Q: How can a binder cover a patch of greasy strands and helices while also accommodating the charged side chains among them?

A: That is the problem this site poses on a DUF370 domain-containing protein from Eubacteriales. All structures and binding effects here are computed, not measured.

Q: The target sequence is: MILHIGAREMVFLKDIVAIIRYEGLSQSKDGKSYLGELKAQNHLVDISGGRPSSLVVLKDGRCYLSAISAPTLLHRYEEGGLLDGDEQL

The starting nanobody is: QVQLQESGGGLVQAGGSLRLSCAASGRTSSINSMAWFRQTPGKEREFVAAIIWRIGLKLYADSVKGRLTISRGNAKNTVSLQMNVLKPDDTAVYYCAATRTPLVDAADYWGQGTQVTVSS

How are residues numbered?

A: Sequentially along each chain, without an antibody scheme. Edits are always in the binder, and each mutant is compared with the parent, the best design so far.

Q: Classify the effect of L103Y+D105E+A106R on affinity: enhancing, neutral or detrimental?

A: Strongly enhancing, as predicted, so this becomes the parent. The start has no reliable docked position. Now, in CDR3, Tyr103 rests on target Ala70 and Leu74, Glu105 forms a salt bridge with target Arg21, and Arg106 pairs with target Glu78 while touching Leu74. Nonpolar contact flanked by complementary charges plausibly anchors the loop.

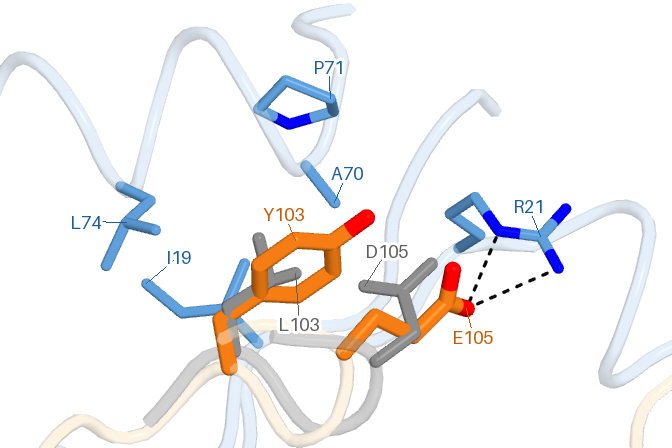
L103Y and D105E near target Arg21, Ala70 and Leu74, with old side chains gray, new ones orange and target residues blue. Throughout, dashed lines are the polar contacts of just the one model drawn; the text goes by what most predictions agree on, which may be fewer bonds.

Q: Does I55M+L57Y compromise binding relative to the parent?

A: Yes, severely in the prediction. In the parent's CDR2, Ile55 grazes target Val17, Tyr34 and Val57, and Leu57 leans on Tyr34. The mutant has no dependable placement; perhaps the longer or bulkier replacements fit poorly.

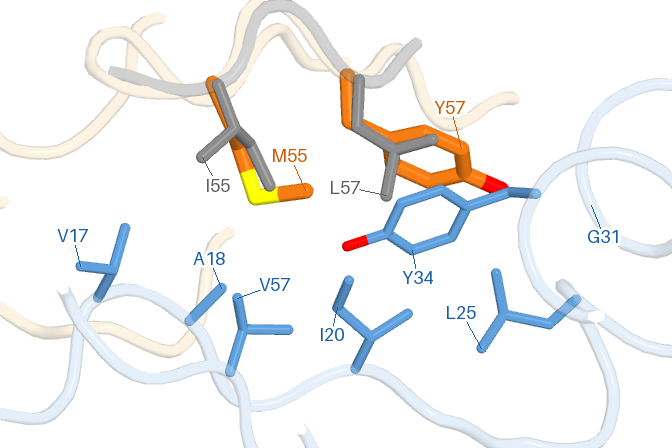
I55M and L57Y near target Val17, Tyr34 and Val57.

Q: I52H+R54D+P102S would impair recognition. True?

A: True, predicted recognition falls sharply. The parent's Ile52 touches target Ile20, and its Arg54 touches Val17. Its Pro102 nestles among target Ile16, Ala18, Ile19 and Tyr77, with a backbone hydrogen bond to Ile19. Polar replacements may suit these greasy surfaces badly, and no clear pose survives.

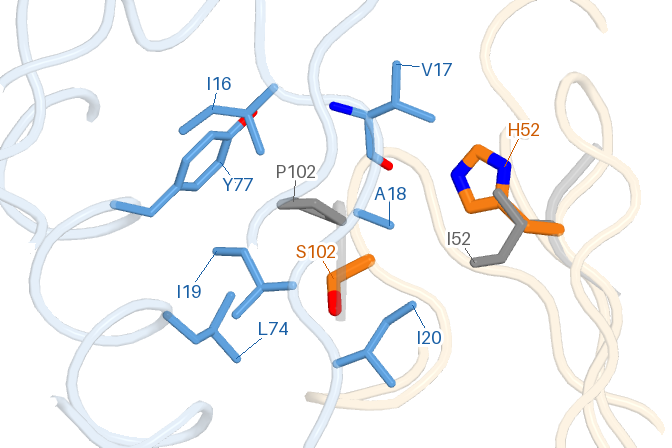
P102S and I52H overlaid on the parent's pose, near target Ala18, Ile19, Ile20 and Tyr77.

Q: Give me a call on R54V+E105D+R106K: keep, cut or indifferent?

A: Cut; modelled binding worsens. Val54 loses arginine's contact with target Val17, but also its unfavorable proximity to target Lys59. Asp105 and Lys106 preserve both salt bridges, and contacts appear elsewhere, so the cause is unclear.

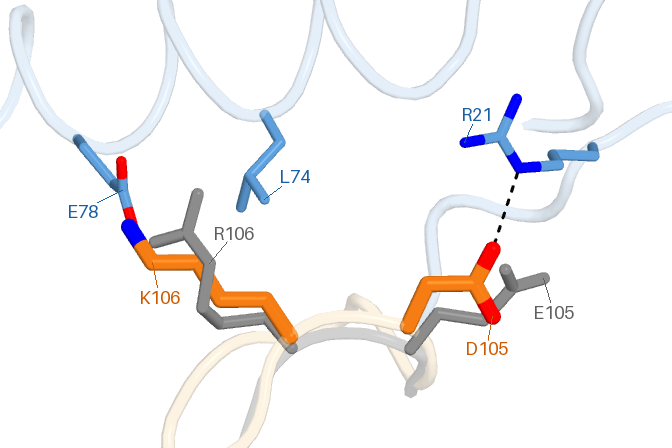
R106K and E105D near target Arg21, Leu74 and Glu78.

Q: How does L59V+R100V+V104P affect the thermodynamic favorability of binding?

A: The prediction rises greatly, making this the parent. Val59 keeps leucine's contact with target Ile20, position 100 still has no lasting partner, and Pro104 newly brushes target Ile19. Binder Leu57 and Lys58 gain contacts with target Leu25 and Asp30, respectively. Proline might stiffen CDR3 helpfully, but no edit can be credited alone.

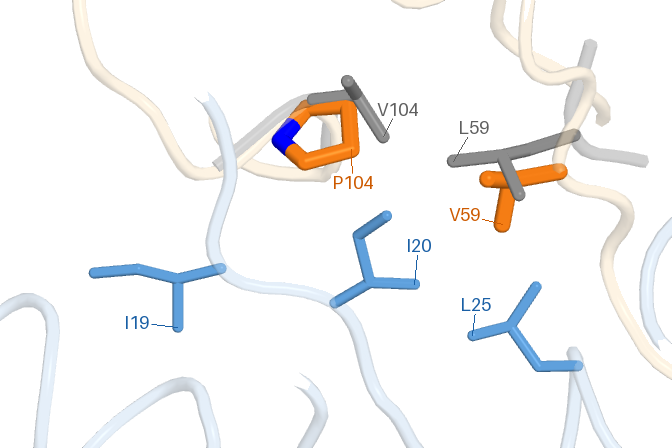
L59V and V104P near target Ile19, Ile20 and Leu25.

Q: What happens to binding with L57K+K58R+P102K?

A: It is expected to deteriorate badly. The parent's Leu57 lies against target Leu25 and Tyr34, its Lys58 against Asp30, and its Pro102 in the nonpolar patch around Ile19. The mutant cannot be placed reliably, possibly because charges replace hydrophobic anchors.

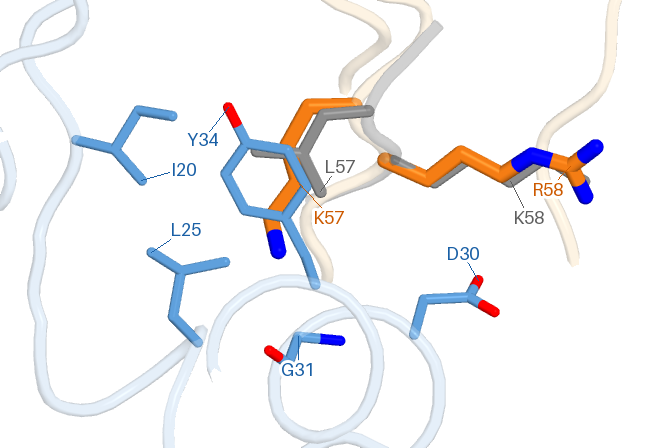
L57K and K58R overlaid on the parent's pose, near target Leu25, Asp30 and Tyr34.

Q: Is Y103L+P104V+R106K enhancing, neutral or detrimental?

A: Highly detrimental, by prediction. Leu103 keeps target Leu74 but loses Ala70, and Val104 gives up the light touch on target Ile19. Lys106 still pairs with target Glu78, suggesting that loop shape and coverage matter beyond charge.

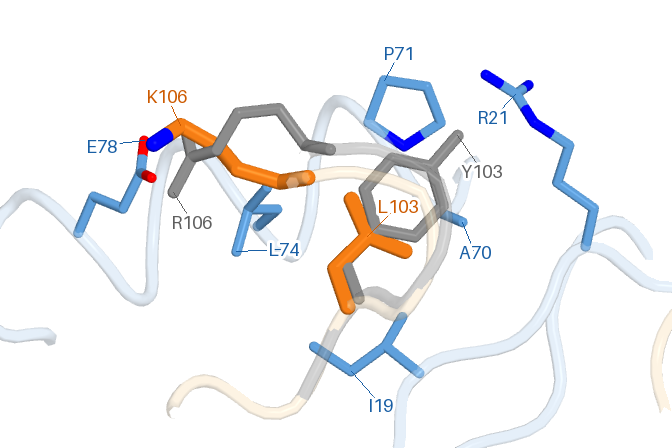
Y103L and R106K near target Ala70, Leu74 and Glu78.

Q: Does I52F+Y103H compromise binding?

A: Yes, the computed loss is large. Phe52 adds target Ile20 to isoleucine's Ala18 contact, but binder residues 54, 58 and 59 lose contacts as others form. His103 retains target Leu74 without Ala70. Either a rearranged CDR2 or the smaller ring at 103 could be responsible.

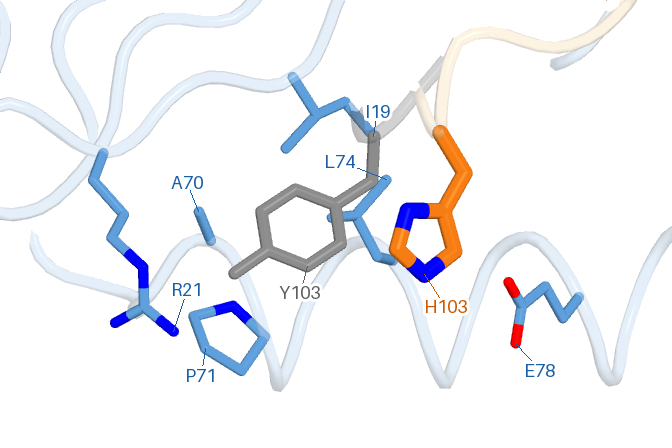
Y103H near target Ala70, Pro71 and Leu74.

Q: R54E+L57V would impair recognition. True?

A: Not true; predicted recognition improves, and this is the new parent. Glu54 still touches target Val17 but removes the positive charge near target Lys59, plausibly easing repulsion. Binder Val57 keeps target Tyr34 and releases Leu25, while binder Ile52, Ile55 and Val59 gain target Ile20, Val17 and Gly24, respectively. Binder Arg106 leaves target Leu74.

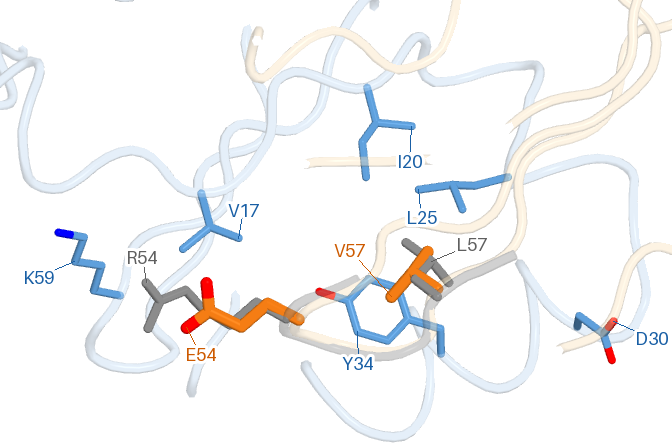
L57V and R54E near target Val17, Leu25, Tyr34 and Lys59.

Q: Keep, cut or indifferent on P102I+E105Y+R106Y?

A: Cut; predicted binding declines. Ile102 preserves the backbone bond to target Ile19 and much of proline's packing. Tyr105 contacts target Ile20 and hydrogen-bonds to Arg21's backbone, and Tyr106 meets target Leu74, but both salt bridges disappear. The new contacts apparently fail to compensate.

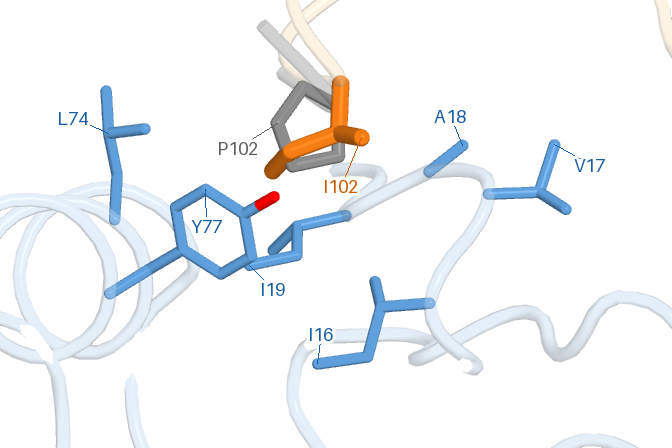
P102I near target Ile16, Val17, Ile19 and Tyr77.

Q: How does binding favorability respond to N32I+Y103L+P104L?

A: It drops steeply in the model, with no settled pose. The parent's Asn32, in CDR1, hydrogen-bonds to the backbone of target Val17, which isoleucine's side chain cannot do. The edits also remove Tyr103, now spanning target Ala70, Pro71 and Leu74, and the rigid Pro104.

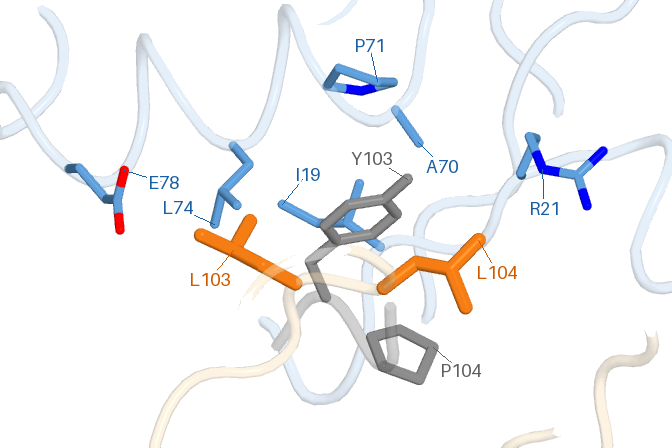
Y103L and P104L overlaid on the parent's pose, near target Ile19, Ala70, Pro71 and Leu74.

Q: What happens when the binder carries K58S+Y103N?

A: Predicted binding becomes much weaker, and the pose shifts. Ser58 hydrogen-bonds to target Asp30 where lysine forms a salt bridge. Asn103 keeps only target Leu74, and binder Val59 leaves target Ile20 and Gly24. Small polar groups seem poor substitutes here.

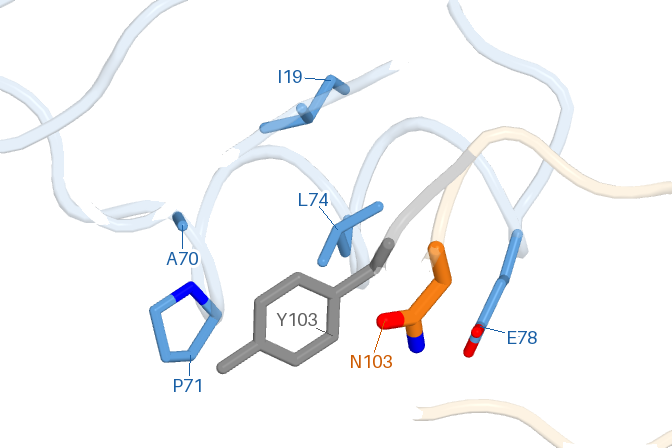
Y103N near target Ala70, Pro71 and Leu74.

Q: How would you classify I52F+P104D+R106Y?

A: As very detrimental to predicted affinity, with docking left uncertain. The parent's Ile52 fits against target Ala18 and Ile20, where a ring may crowd. Asp104 would bring charge near target Ile19, and Tyr106 cannot replace the salt bridge to target Glu78.

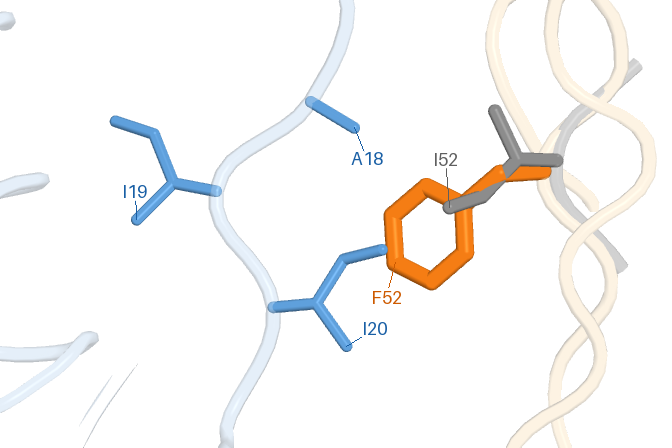
I52F overlaid on the parent's pose, near target Ala18, Ile19 and Ile20.

Q: Is binding compromised by I52Y+E54D+V59T?

A: Yes, heavily, according to the model. Tyr52 keeps isoleucine's partners and adds a hydrogen bond to target Ile19's backbone. However, the shorter Asp54 loses target Val17, and Thr59 only skims target Ile20. Binder Tyr60 loses its backbone bond to target Gly24, and binder Asp62 its salt bridge to Arg21, probably outweighing the gain.

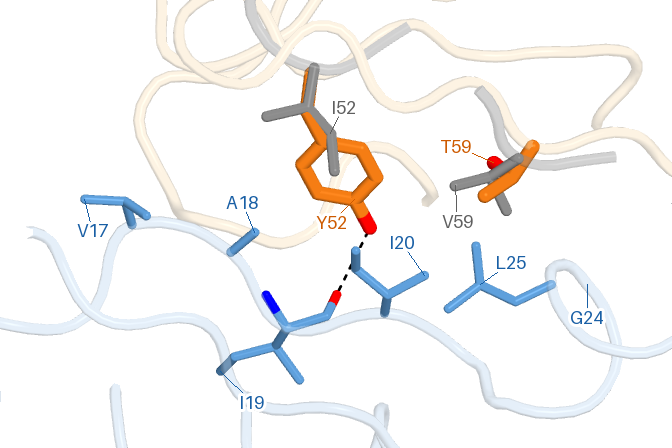
I52Y and V59T near target Ala18, Ile19, Ile20 and Gly24.

Q: N32G+I55D would impair recognition. True?

A: True, the predicted damage is large, and no trustworthy pose emerges. Gly32 lacks the side chain that bonds to target Val17's backbone. Asp55 puts charge where isoleucine meets target Val17 and Val57, likely a costly place to shed water.

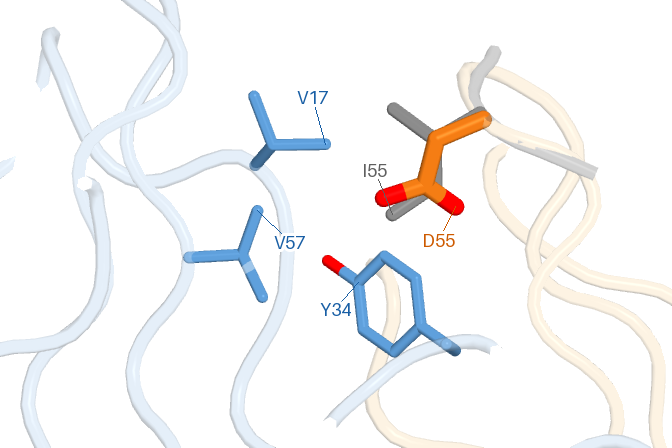
I55D overlaid on the parent's pose, near target Val17, Tyr34 and Val57.

Q: Your call on N32D+Y103V+R106Y?

A: Cut; computed binding is far poorer, and the placement is doubtful. Unlike asparagine, Asp32 cannot donate a side-chain hydrogen bond to the target backbone. Val103 offers the target helix less surface than tyrosine, and Tyr106 forfeits the charge pairing with target Glu78.

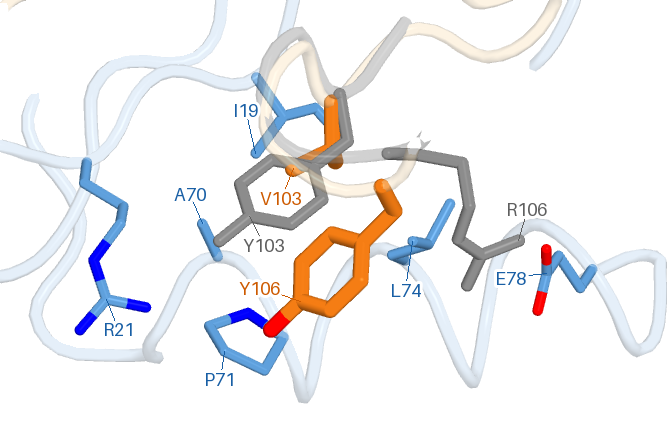
Y103V and R106Y near target Ala70, Pro71, Leu74 and Glu78.

Q: How is binding favorability affected by I55V+V57A+Y103L?

A: It goes down markedly in the prediction. Val55 keeps target Val57 but loses Val17, Ala57 still touches target Tyr34, and Leu103 loses target Ala70 and Pro71. Binder Tyr60 and Asp62 also lose their bonds to target Gly24 and Arg21. The smaller side chains may underfill the interface.

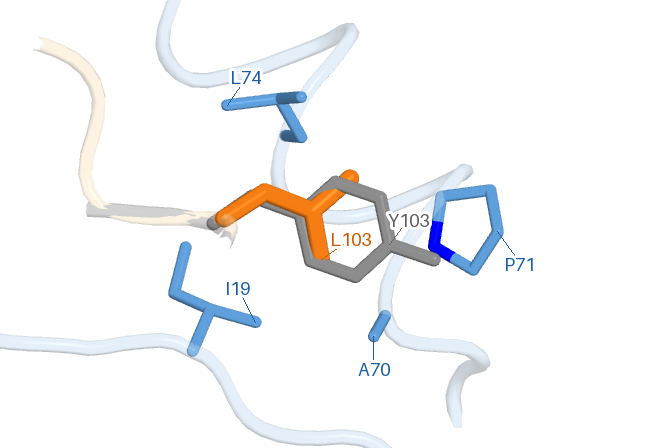
Y103L near target Ala70, Pro71 and Leu74.

Q: What becomes of binding with N32D+Y103S+R106Y?

A: It is predicted to deteriorate greatly, without a definite pose. Ser103 has little nonpolar surface for the target helix that tyrosine covers. Because Asp32 and Tyr106 again remove a hydrogen-bond donor and a salt bridge, serine's share is unknown.

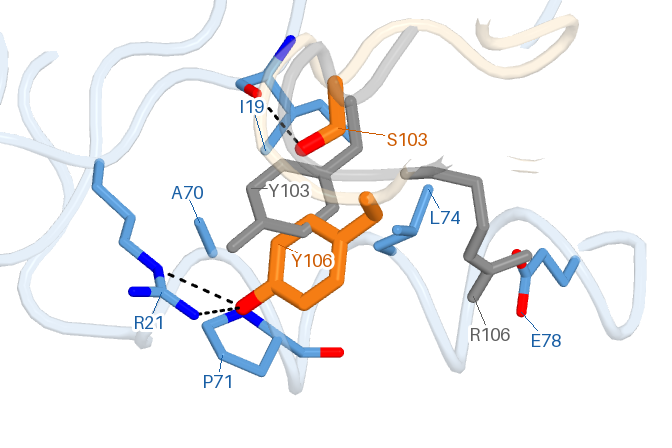
Y103S and R106Y near target Ala70, Pro71, Leu74 and Glu78.

Q: Classify K58D+V59F+Y103F: enhancing, neutral or detrimental?

A: Strongly detrimental, as modelled. Asp58 turns attraction to target Asp30 into likely repulsion, and Phe59 keeps target Ile20 but loses Gly24. Phe103 trades target Ala70 and Pro71 for Ile19, Leu73 and Tyr77, retaining Leu74. The bonds from binder Tyr60 and Asp62 to target Gly24 and Arg21 vanish too, so the missing hydroxyl cannot be singled out.

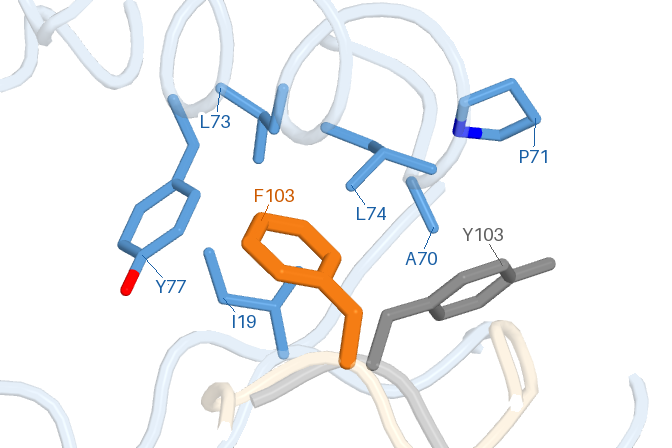
Y103F near target Ile19, Leu73, Leu74 and Tyr77.

Q: Which design comes out best overall?

A: The one combining L103Y+D105E+A106R, L59V+R100V+V104P and R54E+L57V. It has a confidently modelled interface and far better predicted binding than the start.

Its sequence is: QVQLQESGGGLVQAGGSLRLSCAASGRTSSINSMAWFRQTPGKEREFVAAIIWEIGVKVYADSVKGRLTISRGNAKNTVSLQMNVLKPDDTAVYYCAATVTPYPERADYWGQGTQVTVSS

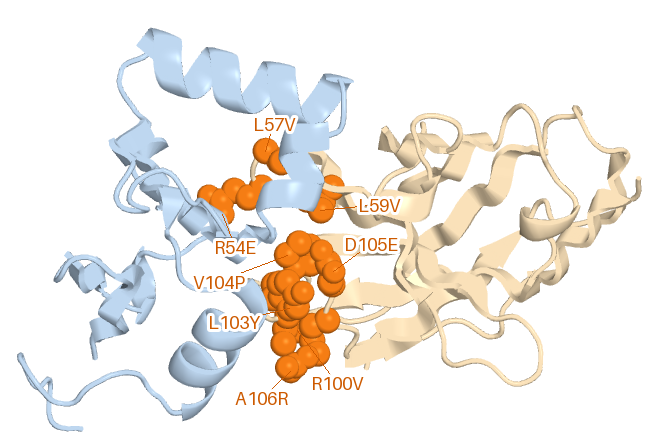
The final complex, with the target pale blue, the binder pale orange and side chains differing from the start as orange spheres.

Q: What does this target want from a binder?

A: The predictions favor a closely fitted nonpolar center. Binder Pro102 covers the patch around target Ile19, with Pro104 alongside, and Tyr103 spans target Ala70, Pro71 and Leu74. In CDR2, they favor aliphatic side chains: Ile52 and Val59 against target Ile20, Ile55 against target Val17 and Val57, and binder Val57 against target Tyr34.

Around that center, they favor matched charges: binder Lys58 with target Asp30, Asp62 and Glu105 with target Arg21, and Arg106 with target Glu78. Binder Glu54 avoids a like charge near target Lys59, while Asn32 and Tyr60 hydrogen-bond to the target backbone.

They disfavor polar or charged groups on the nonpolar anchors, rings at binder positions 52, 57 and 59, smaller residues at 103, and lost salt bridges. Since every mutant combines edits, these preferences remain inferences about individual positions.